Mutations in a nanobody modelled against a Gordonia YbaB/EbfC family protein

The target is a YbaB/EbfC family nucleoid-associated protein from Gordonia.

Target sequence: MTESFDPQQLQHRLLAMQEEIMAAELSGSSPGGEVAVTGDGVGRVSAVRIDPALDRDDLGRLQDLIVAALDDLADRREALAAAKTSALSGGFAAPTFDFGDDAAVPRTSDGLIDLG

Starting nanobody, numbered sequentially along the chain: QVQLQESGGGLVQPGGSLRLSCAASGSISSIRSMGWYRQVPGKERELVATIYRGGPTLFADSARGRFTISRGNAKNTVYLQMNNLKPEDTAVYYCWSKAITVFAETTWGQGTQVTVSS

In silico complex, binder last:
Amino acid sequence: MTESFDPQQLQHRLLAMQEEIMAAELSGSSPGGEVAVTGDGVGRVSAVRIDPALDRDDLGRLQDLIVAALDDLADRREALAAAKTSALSGGFAAPTFDFGDDAAVPRTSDGLIDLG
Amino acid sequence: QVQLQESGGGLVQPGGSLRLSCAASGSISSIRSMGWYRQVPGKERELVATIYRGGPTLFADSARGRFTISRGNAKNTVYLQMNNLKPEDTAVYYCWSKAITVFAETTWGQGTQVTVSS
């Protein structure tokens, strides 16, 4: 393959990846599971489930839990995109230092949970 | 694959302070967020605070202004500093974490008791 490049193979792989992302079913939830949301890999939400035992008189808590679940779903989408992108570049062409950077210059130790 | 170890709970007088710690080990490079829940016996668990990769933090209304969540520099540890404690803060406090993976589920610690005696 090194002597000829096949653009149709690359296009087929990209289209397949896009189809997999669009067809994915992802779930995000509040950390305790009080609210869960279901969506696809491109951001459409299709279901919301709320624990019926939740105190319905505290709308502020419910709102916070919904935001947490939606944020978690966004993390699931980000992880899916990263996994699919990694599979495409799993060959040999990886840029060596595009961002070479702790953009946050966190100088926090590498062994830390990298929250920034 | 992540393990969480809480510490720092105990008995304190109203108005006092405590610092809870949660040390993470295992596959920690994938952790996206960590935080604290608390549970008063007989009641539902309550989200207290969250810290995200990148530094943003969120607090429940009951904790805002009195509690701070932070990350240790060279450690795999998250701290909850609780100031001006009230009897209503008496609960078991649970550390949690969640990874940035497609199918991550919440990982929980075993809990640490905080008692604010009146």

All structures and binding outcomes here are computed predictions, not measurements.

The first mutant combines p.Ile28Met, p.Arg32Tyr and p.Val102Phe. In the starting nanobody, the initial baseline, Ile28 has no lasting target contact, Arg32 in CDR1 forms a salt bridge with target Asp75, and Val102 in CDR3 rests against target Ala79 and Leu80. The mutant is predicted to bind worse and has no reliable pose. Lost charge pairing or excess bulk at position 102 could be responsible.

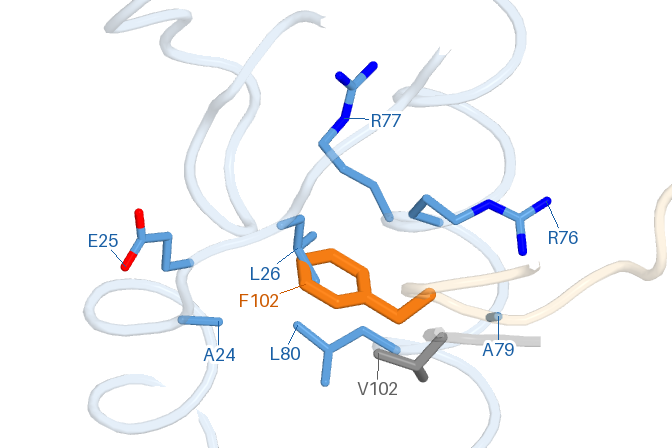
The p.Val102Phe site near target Ala79 and Leu80, with the old side chain gray, the new one orange and target residues blue. Each close-up shows one of several predicted models, with close polar atoms joined by dashes; the discussion ignores those that don't recur across predictions.

Next, p.Arg32Val replaces the partner of target Asp75, while p.Ser33Ile alters its noncontacting neighbor. Predicted binding is worse, and the placement is uncertain. Two hydrophobic side chains probably suit this acidic helix poorly.

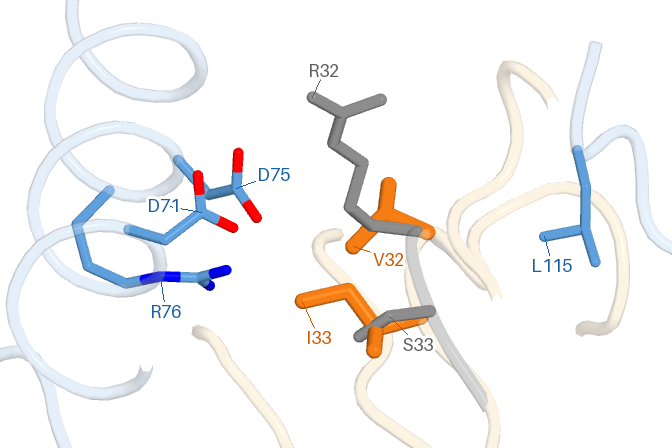
The p.Arg32Val and p.Ser33Ile sites with target Asp71 and Asp75.

The mutations p.Tyr52Phe, p.Gly55Asp and p.Thr101Ser affect a CDR2 tyrosine lying against target Asp71, a glycine without steady contacts, and a threonine whose backbone hydrogen-bonds to target Arg76. This mutant is predicted to bind worse. With no dependable pose, the cause remains unclear.

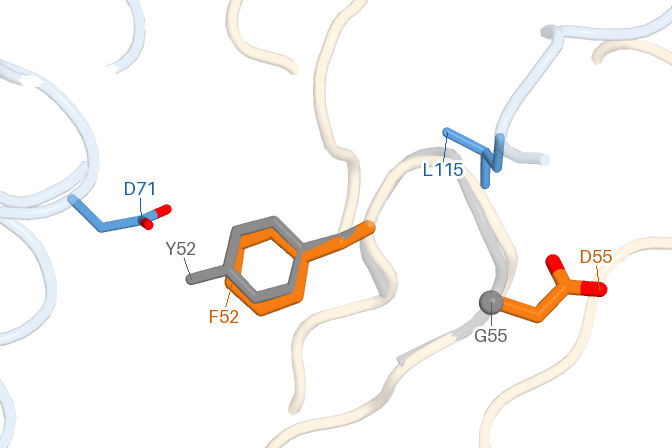
The p.Tyr52Phe and p.Gly55Asp sites with target Asp71 and Leu115.

In CDR3, p.Val102Tyr, p.Ala104Trp and p.Thr106Phe introduce aromatic rings. Val102 contacts target Ala79 and Leu80, Ala104 grazes target Arg76, and Thr106 packs against target Pro31 and hydrogen-bonds to its backbone. The prediction is worse binding, without a settled pose. The rings may crowd the loop, and phenylalanine lacks threonine's hydroxyl.

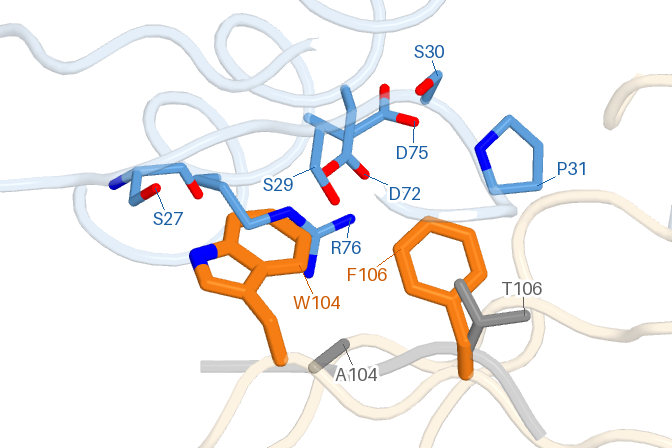
The p.Thr106Phe and p.Ala104Trp sites with target Pro31 and Arg76.

Another mutant joins p.Ile28Ala and p.Gly54Ala, both at noncontacting positions, to p.Arg32Tyr at the salt bridge with target Asp75. It is predicted to bind worse and cannot be placed reliably. Tyrosine at 32 has now appeared in two poorer mutants, though never alone.

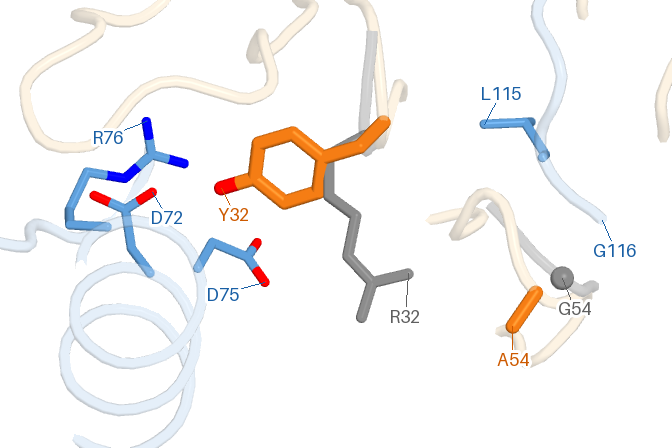
The p.Arg32Tyr and p.Gly54Ala sites with target Asp72, Asp75 and Arg76.

The CDR3 pair p.Ile100Leu and p.Phe103Tyr changes one residue that leans on target Glu78 and one with no steady contact. This mutant is predicted to bind better and becomes the baseline. In a shifted pose, Leu100 spans target Asp75, Glu78 and Ala79, while Tyr103 makes no lasting contact. Leucine's branch, farther from the backbone, may fit the helix better, although the mutations are not tested separately.

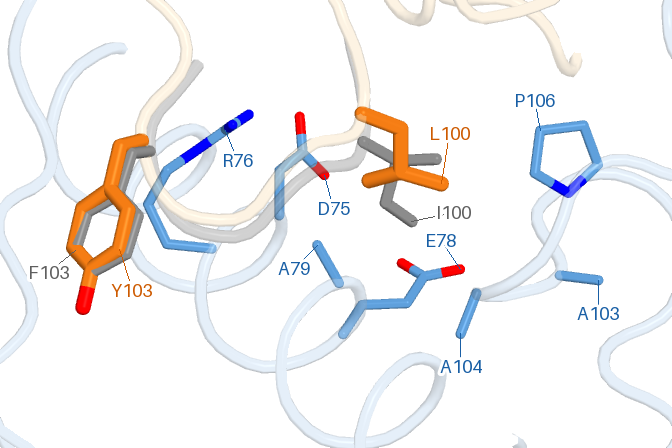
The p.Ile100Leu and p.Phe103Tyr sites with target Asp75, Glu78 and Ala79.

To this are added p.Ser33Arg, p.Lys98Arg and p.Val102Met. Ser33 makes no steady contact, Lys98 hydrogen-bonds to target Ser29 and pairs with target Asp72, and Val102 covers target Ala79 and Leu80. Predicted binding is better, and all three are kept. Arg33 forms salt bridges with target Asp71 and Asp75, Arg98 adds a bond to the target's Ser29 backbone, and Met102 preserves the hydrophobic packing. As the pose moves, binder Tyr52 leaves target Asp71 and binder Phe59 meets target Asp64. The gain plausibly reflects arginine's ability to bond several oxygens at once.

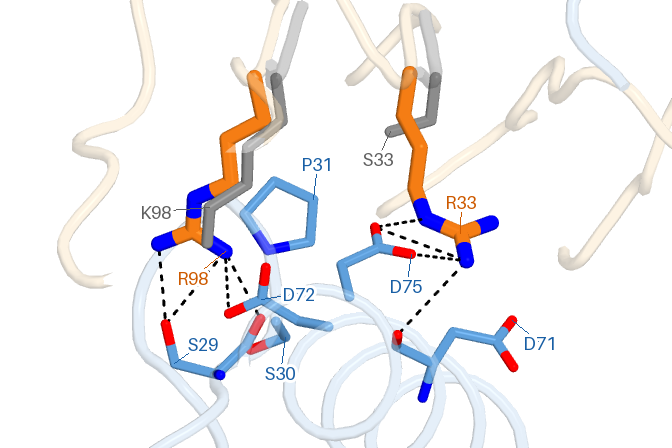
The p.Lys98Arg and p.Ser33Arg sites with target Ser29, Asp71, Asp72 and Asp75.

The set p.Thr101Tyr, p.Met102His and p.Ala104Asp alters the backbone partner of target Arg76, the residue covering target Ala79 and Leu80, and an alanine brushing Arg76. The mutant is predicted to bind far worse. No trustworthy pose emerges, but polar histidine may match the hydrophobic patch poorly.

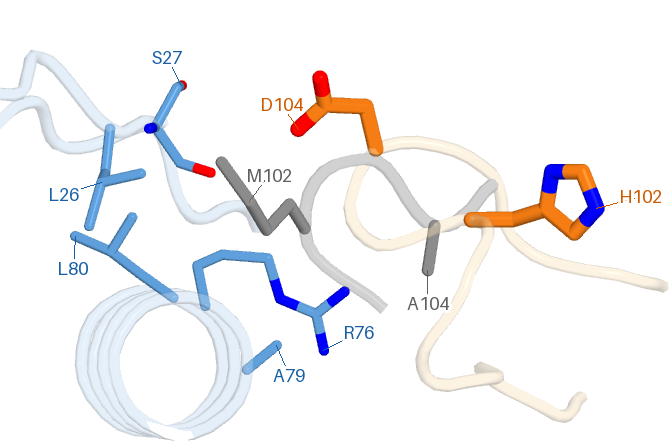
The p.Met102His and p.Ala104Asp sites with target Arg76, Ala79 and Leu80.

Of the residues changed by p.Gly55Asp, p.Ala104Gly and p.Glu105Pro, only Ala104 reaches the target, lightly at Arg76. The mutant is predicted to bind better, making it the new baseline. Asp55 and Pro105 have no steady contacts, but the backbone bonds to target Arg76 pass from binder Ala99 and Thr101 to Met102 and Gly104. Flexible glycine beside rigid proline may favor this loop arrangement, even though binder Arg98 now lies near the like-charged Arg76.

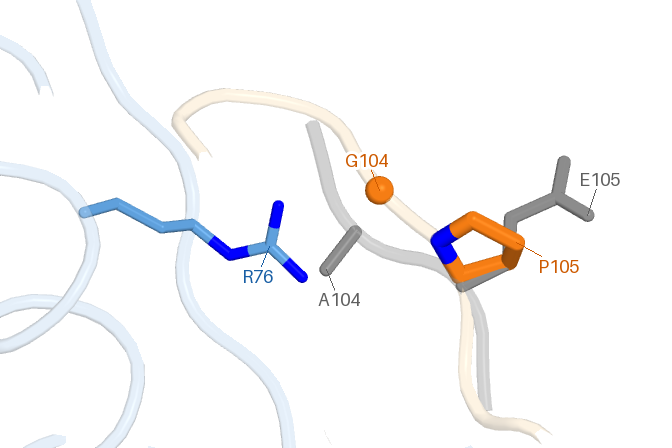
The p.Ala104Gly and p.Glu105Pro sites with target Arg76.

Next come p.Ile51Trp, p.Trp96Val and p.Tyr103Thr. Ile51 has no steady contact, Trp96 packs against target Pro31, and Tyr103 now skims target Leu26 and Arg76. Predicted binding is far worse. Trp51 only grazes target Phe99, Thr103 keeps a faint contact with Arg76, Val96 scarcely reaches Pro31, and binder Trp108 also loses that proline. Aromatic rings pack well against proline, so this lost cover is a likely contributor.

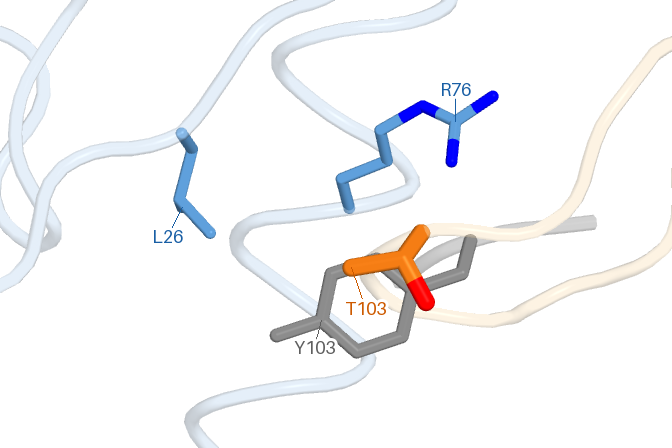
The p.Tyr103Thr site with target Leu26 and Arg76.

Another mutant carries p.Arg33Val, p.Arg98Lys and p.Thr101Ser. Arg33 contacts target Asp71 and Asp75, Arg98 binds target Ser29, Ser30 and Asp72, and Thr101 brushes target Arg76 and Ala79. It is predicted to bind far worse. Val33 loses contact, Lys98 loses the bond to the Ser30 backbone, and Ser101 changes little. Binder Tyr52 and Arg53 move onto target Asp75, apparently without making up for the lost polar contacts.

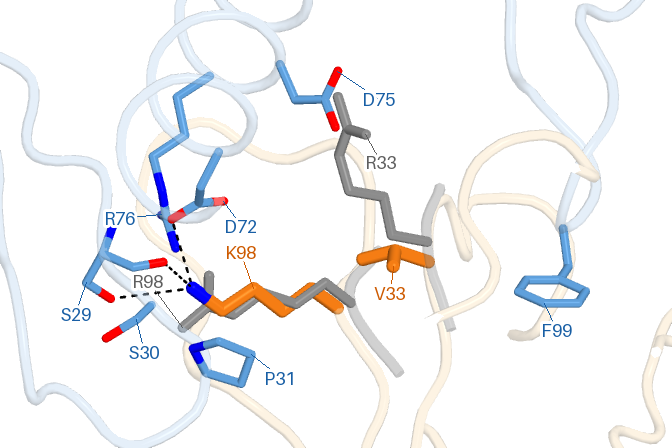
The p.Arg98Lys and p.Arg33Val sites with target Ser29, Ser30, Asp72 and Asp75.

With p.Arg32Asn, p.Arg33Asn and p.Phe59Met, the changes fall on both arginines paired with target Asp75, of which Arg32 also reaches target Glu78, and on a phenylalanine grazing target Asp64. Predicted binding is about the same, and the baseline stands. Both asparagines hydrogen-bond to Asp75, and Met59 remains peripheral. Binder Tyr52 gains bonds to target Asp71 and Asp75, while binder Thr106 leaves target Pro31. Neutral hydrogen-bond donors can apparently substitute for these salt bridges.

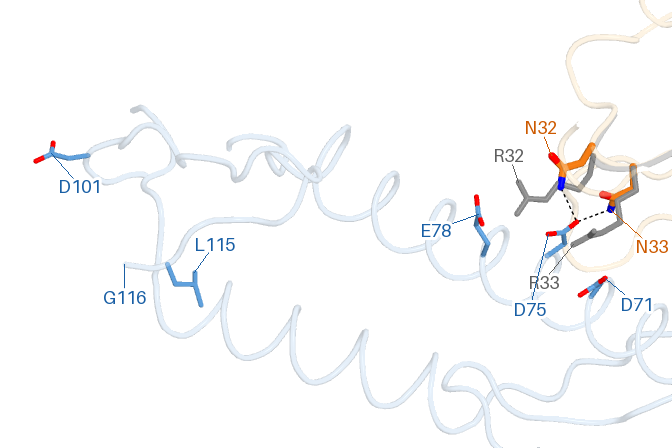
The p.Arg32Asn and p.Arg33Asn sites with target Asp71, Asp75 and Glu78.

The combination p.Tyr52Leu, p.Arg53Asn and p.Met102Asp replaces a tyrosine now without steady contacts, an arginine grazing target Asp101, and the methionine engaging target Arg76, Ala79 and Leu80. The prediction is worse binding. None of the new residues holds a contact, and binder Leu47 and Leu100 lose target Leu65 and Glu78, respectively. A short, charged aspartate probably cannot cover the hydrophobic patch.

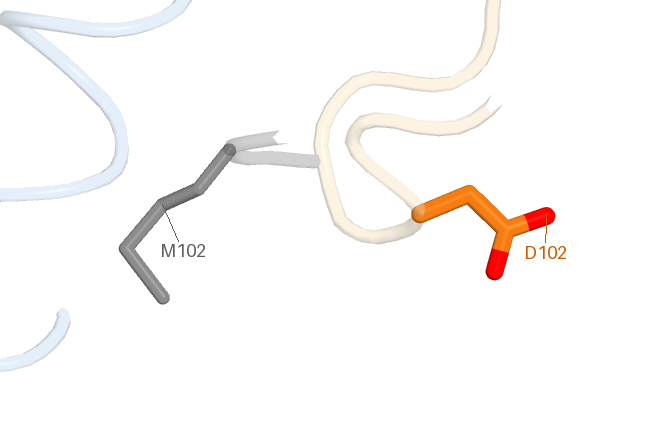
The p.Met102Asp site, with no target residue close enough to draw.

In the mutant with p.Ile31Val, p.Arg98Lys and p.Met102Gln, the original Ile31 makes no steady contact, Arg98 holds target Ser29, Ser30 and Asp72, and Met102 lies over target Ala79 and Leu80. It is predicted to bind worse. Val31 stays clear and Gln102 keeps methionine's contacts, but Lys98 again misses Ser30, and binder Arg32 loses its salt bridges as binder Tyr52 and Arg53 reach target Glu78. The lost bonds or glutamine's polarity could each matter.

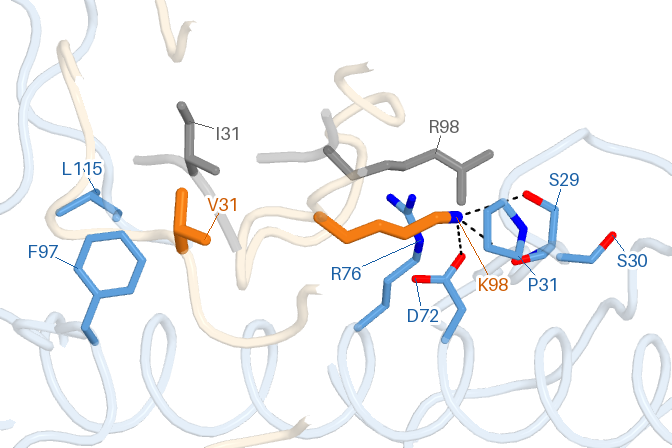
The p.Arg98Lys and p.Ile31Val sites with target Ser29, Ser30 and Asp72.

Three CDR2 mutations, p.Arg53Val, p.Leu58Val and p.Phe59Gly, shorten side chains that only graze the target, Arg53 at Asp101 and the others at Asp64. The mutant is predicted to bind better and takes over as the baseline. The new residues make no steady contacts, but binder framework residue Leu47 now packs against Asp64. Less bulk may let the framework settle against the helix, though the contacts explain little.

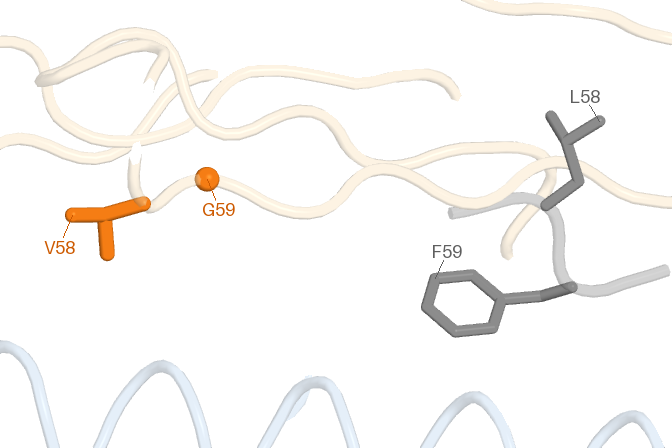
The p.Leu58Val and p.Phe59Gly sites, with no target residue close enough to draw.

The mutations p.Arg32Lys, p.Arg98Leu and p.Gly104Gln alter the partner of target Asp75 and Glu78, the partner of target Ser29, Ser30 and Asp72, and a glycine whose backbone bonds to target Arg76. Predicted binding is far worse. Lys32 keeps only the Glu78 salt bridge, Leu98 and Gln104 make only faint contacts, and binder Met102 slips off target Ala79. Leucine cannot donate side-chain hydrogen bonds, which probably contributes to the decline.

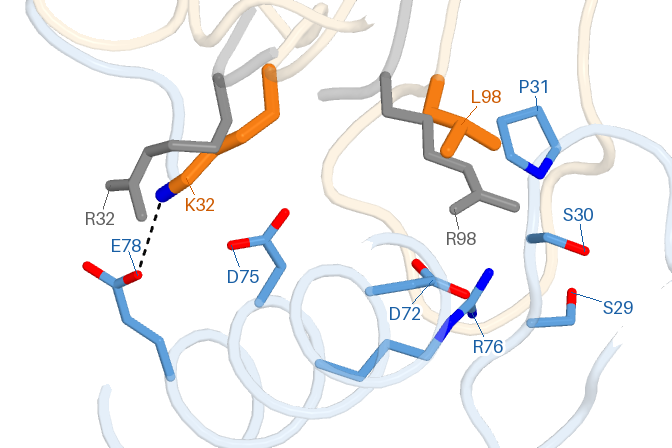
The p.Arg98Leu and p.Arg32Lys sites with target Ser29, Asp72, Asp75 and Glu78.

The best design carries p.Ser33Arg, p.Arg53Val, p.Gly55Asp, p.Leu58Val, p.Phe59Gly, p.Lys98Arg, p.Ile100Leu, p.Val102Met, p.Phe103Tyr, p.Ala104Gly and p.Glu105Pro. It is predicted to bind far better than the starting nanobody, with a confidently modelled interface.

Final sequence: QVQLQESGGGLVQPGGSLRLSCAASGSISSIRRMGWYRQVPGKERELVATIYVGDPTVGADSARGRFTISRGNAKNTVYLQMNNLKPEDTAVYYCWSRALTMYGPTTWGQGTQVTVSS

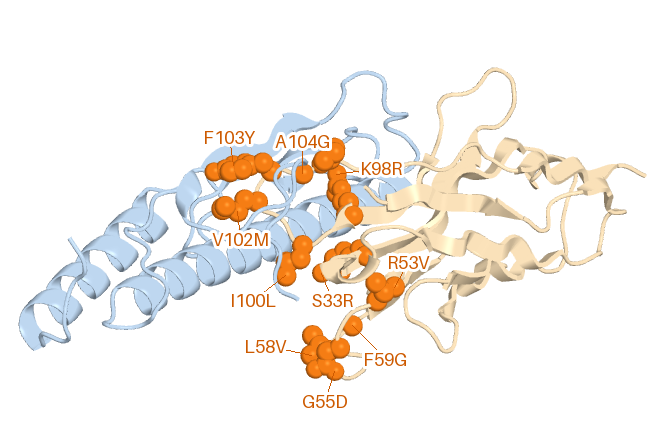
The final complex, with the target pale blue, the binder pale orange and side chains that differ from the start as orange spheres.

Because every mutant combines several changes, individual preferences are inferences. The predictions favor arginine at binder position 98, linking target Ser29 and Ser30 to Asp72, and hydrogen-bond donors at 32 and 33, arginine or asparagine, facing the acidic helix around target Asp75. They favor leucine at 100 and methionine at 102 along target Ala79 and Leu80, with glycine at 104 offering its backbone to target Arg76. Binder Tyr37, Trp96, Thr106 and Trp108 surround target Pro31, and small residues at 58 and 59 accompany binder Leu47 packing against target Asp64 and Leu65. They disfavor hydrophobic or aromatic residues at 32 and 33, lysine or leucine at 98, polar or aromatic residues at 102, larger side chains at 104, and loss of the ring at 96.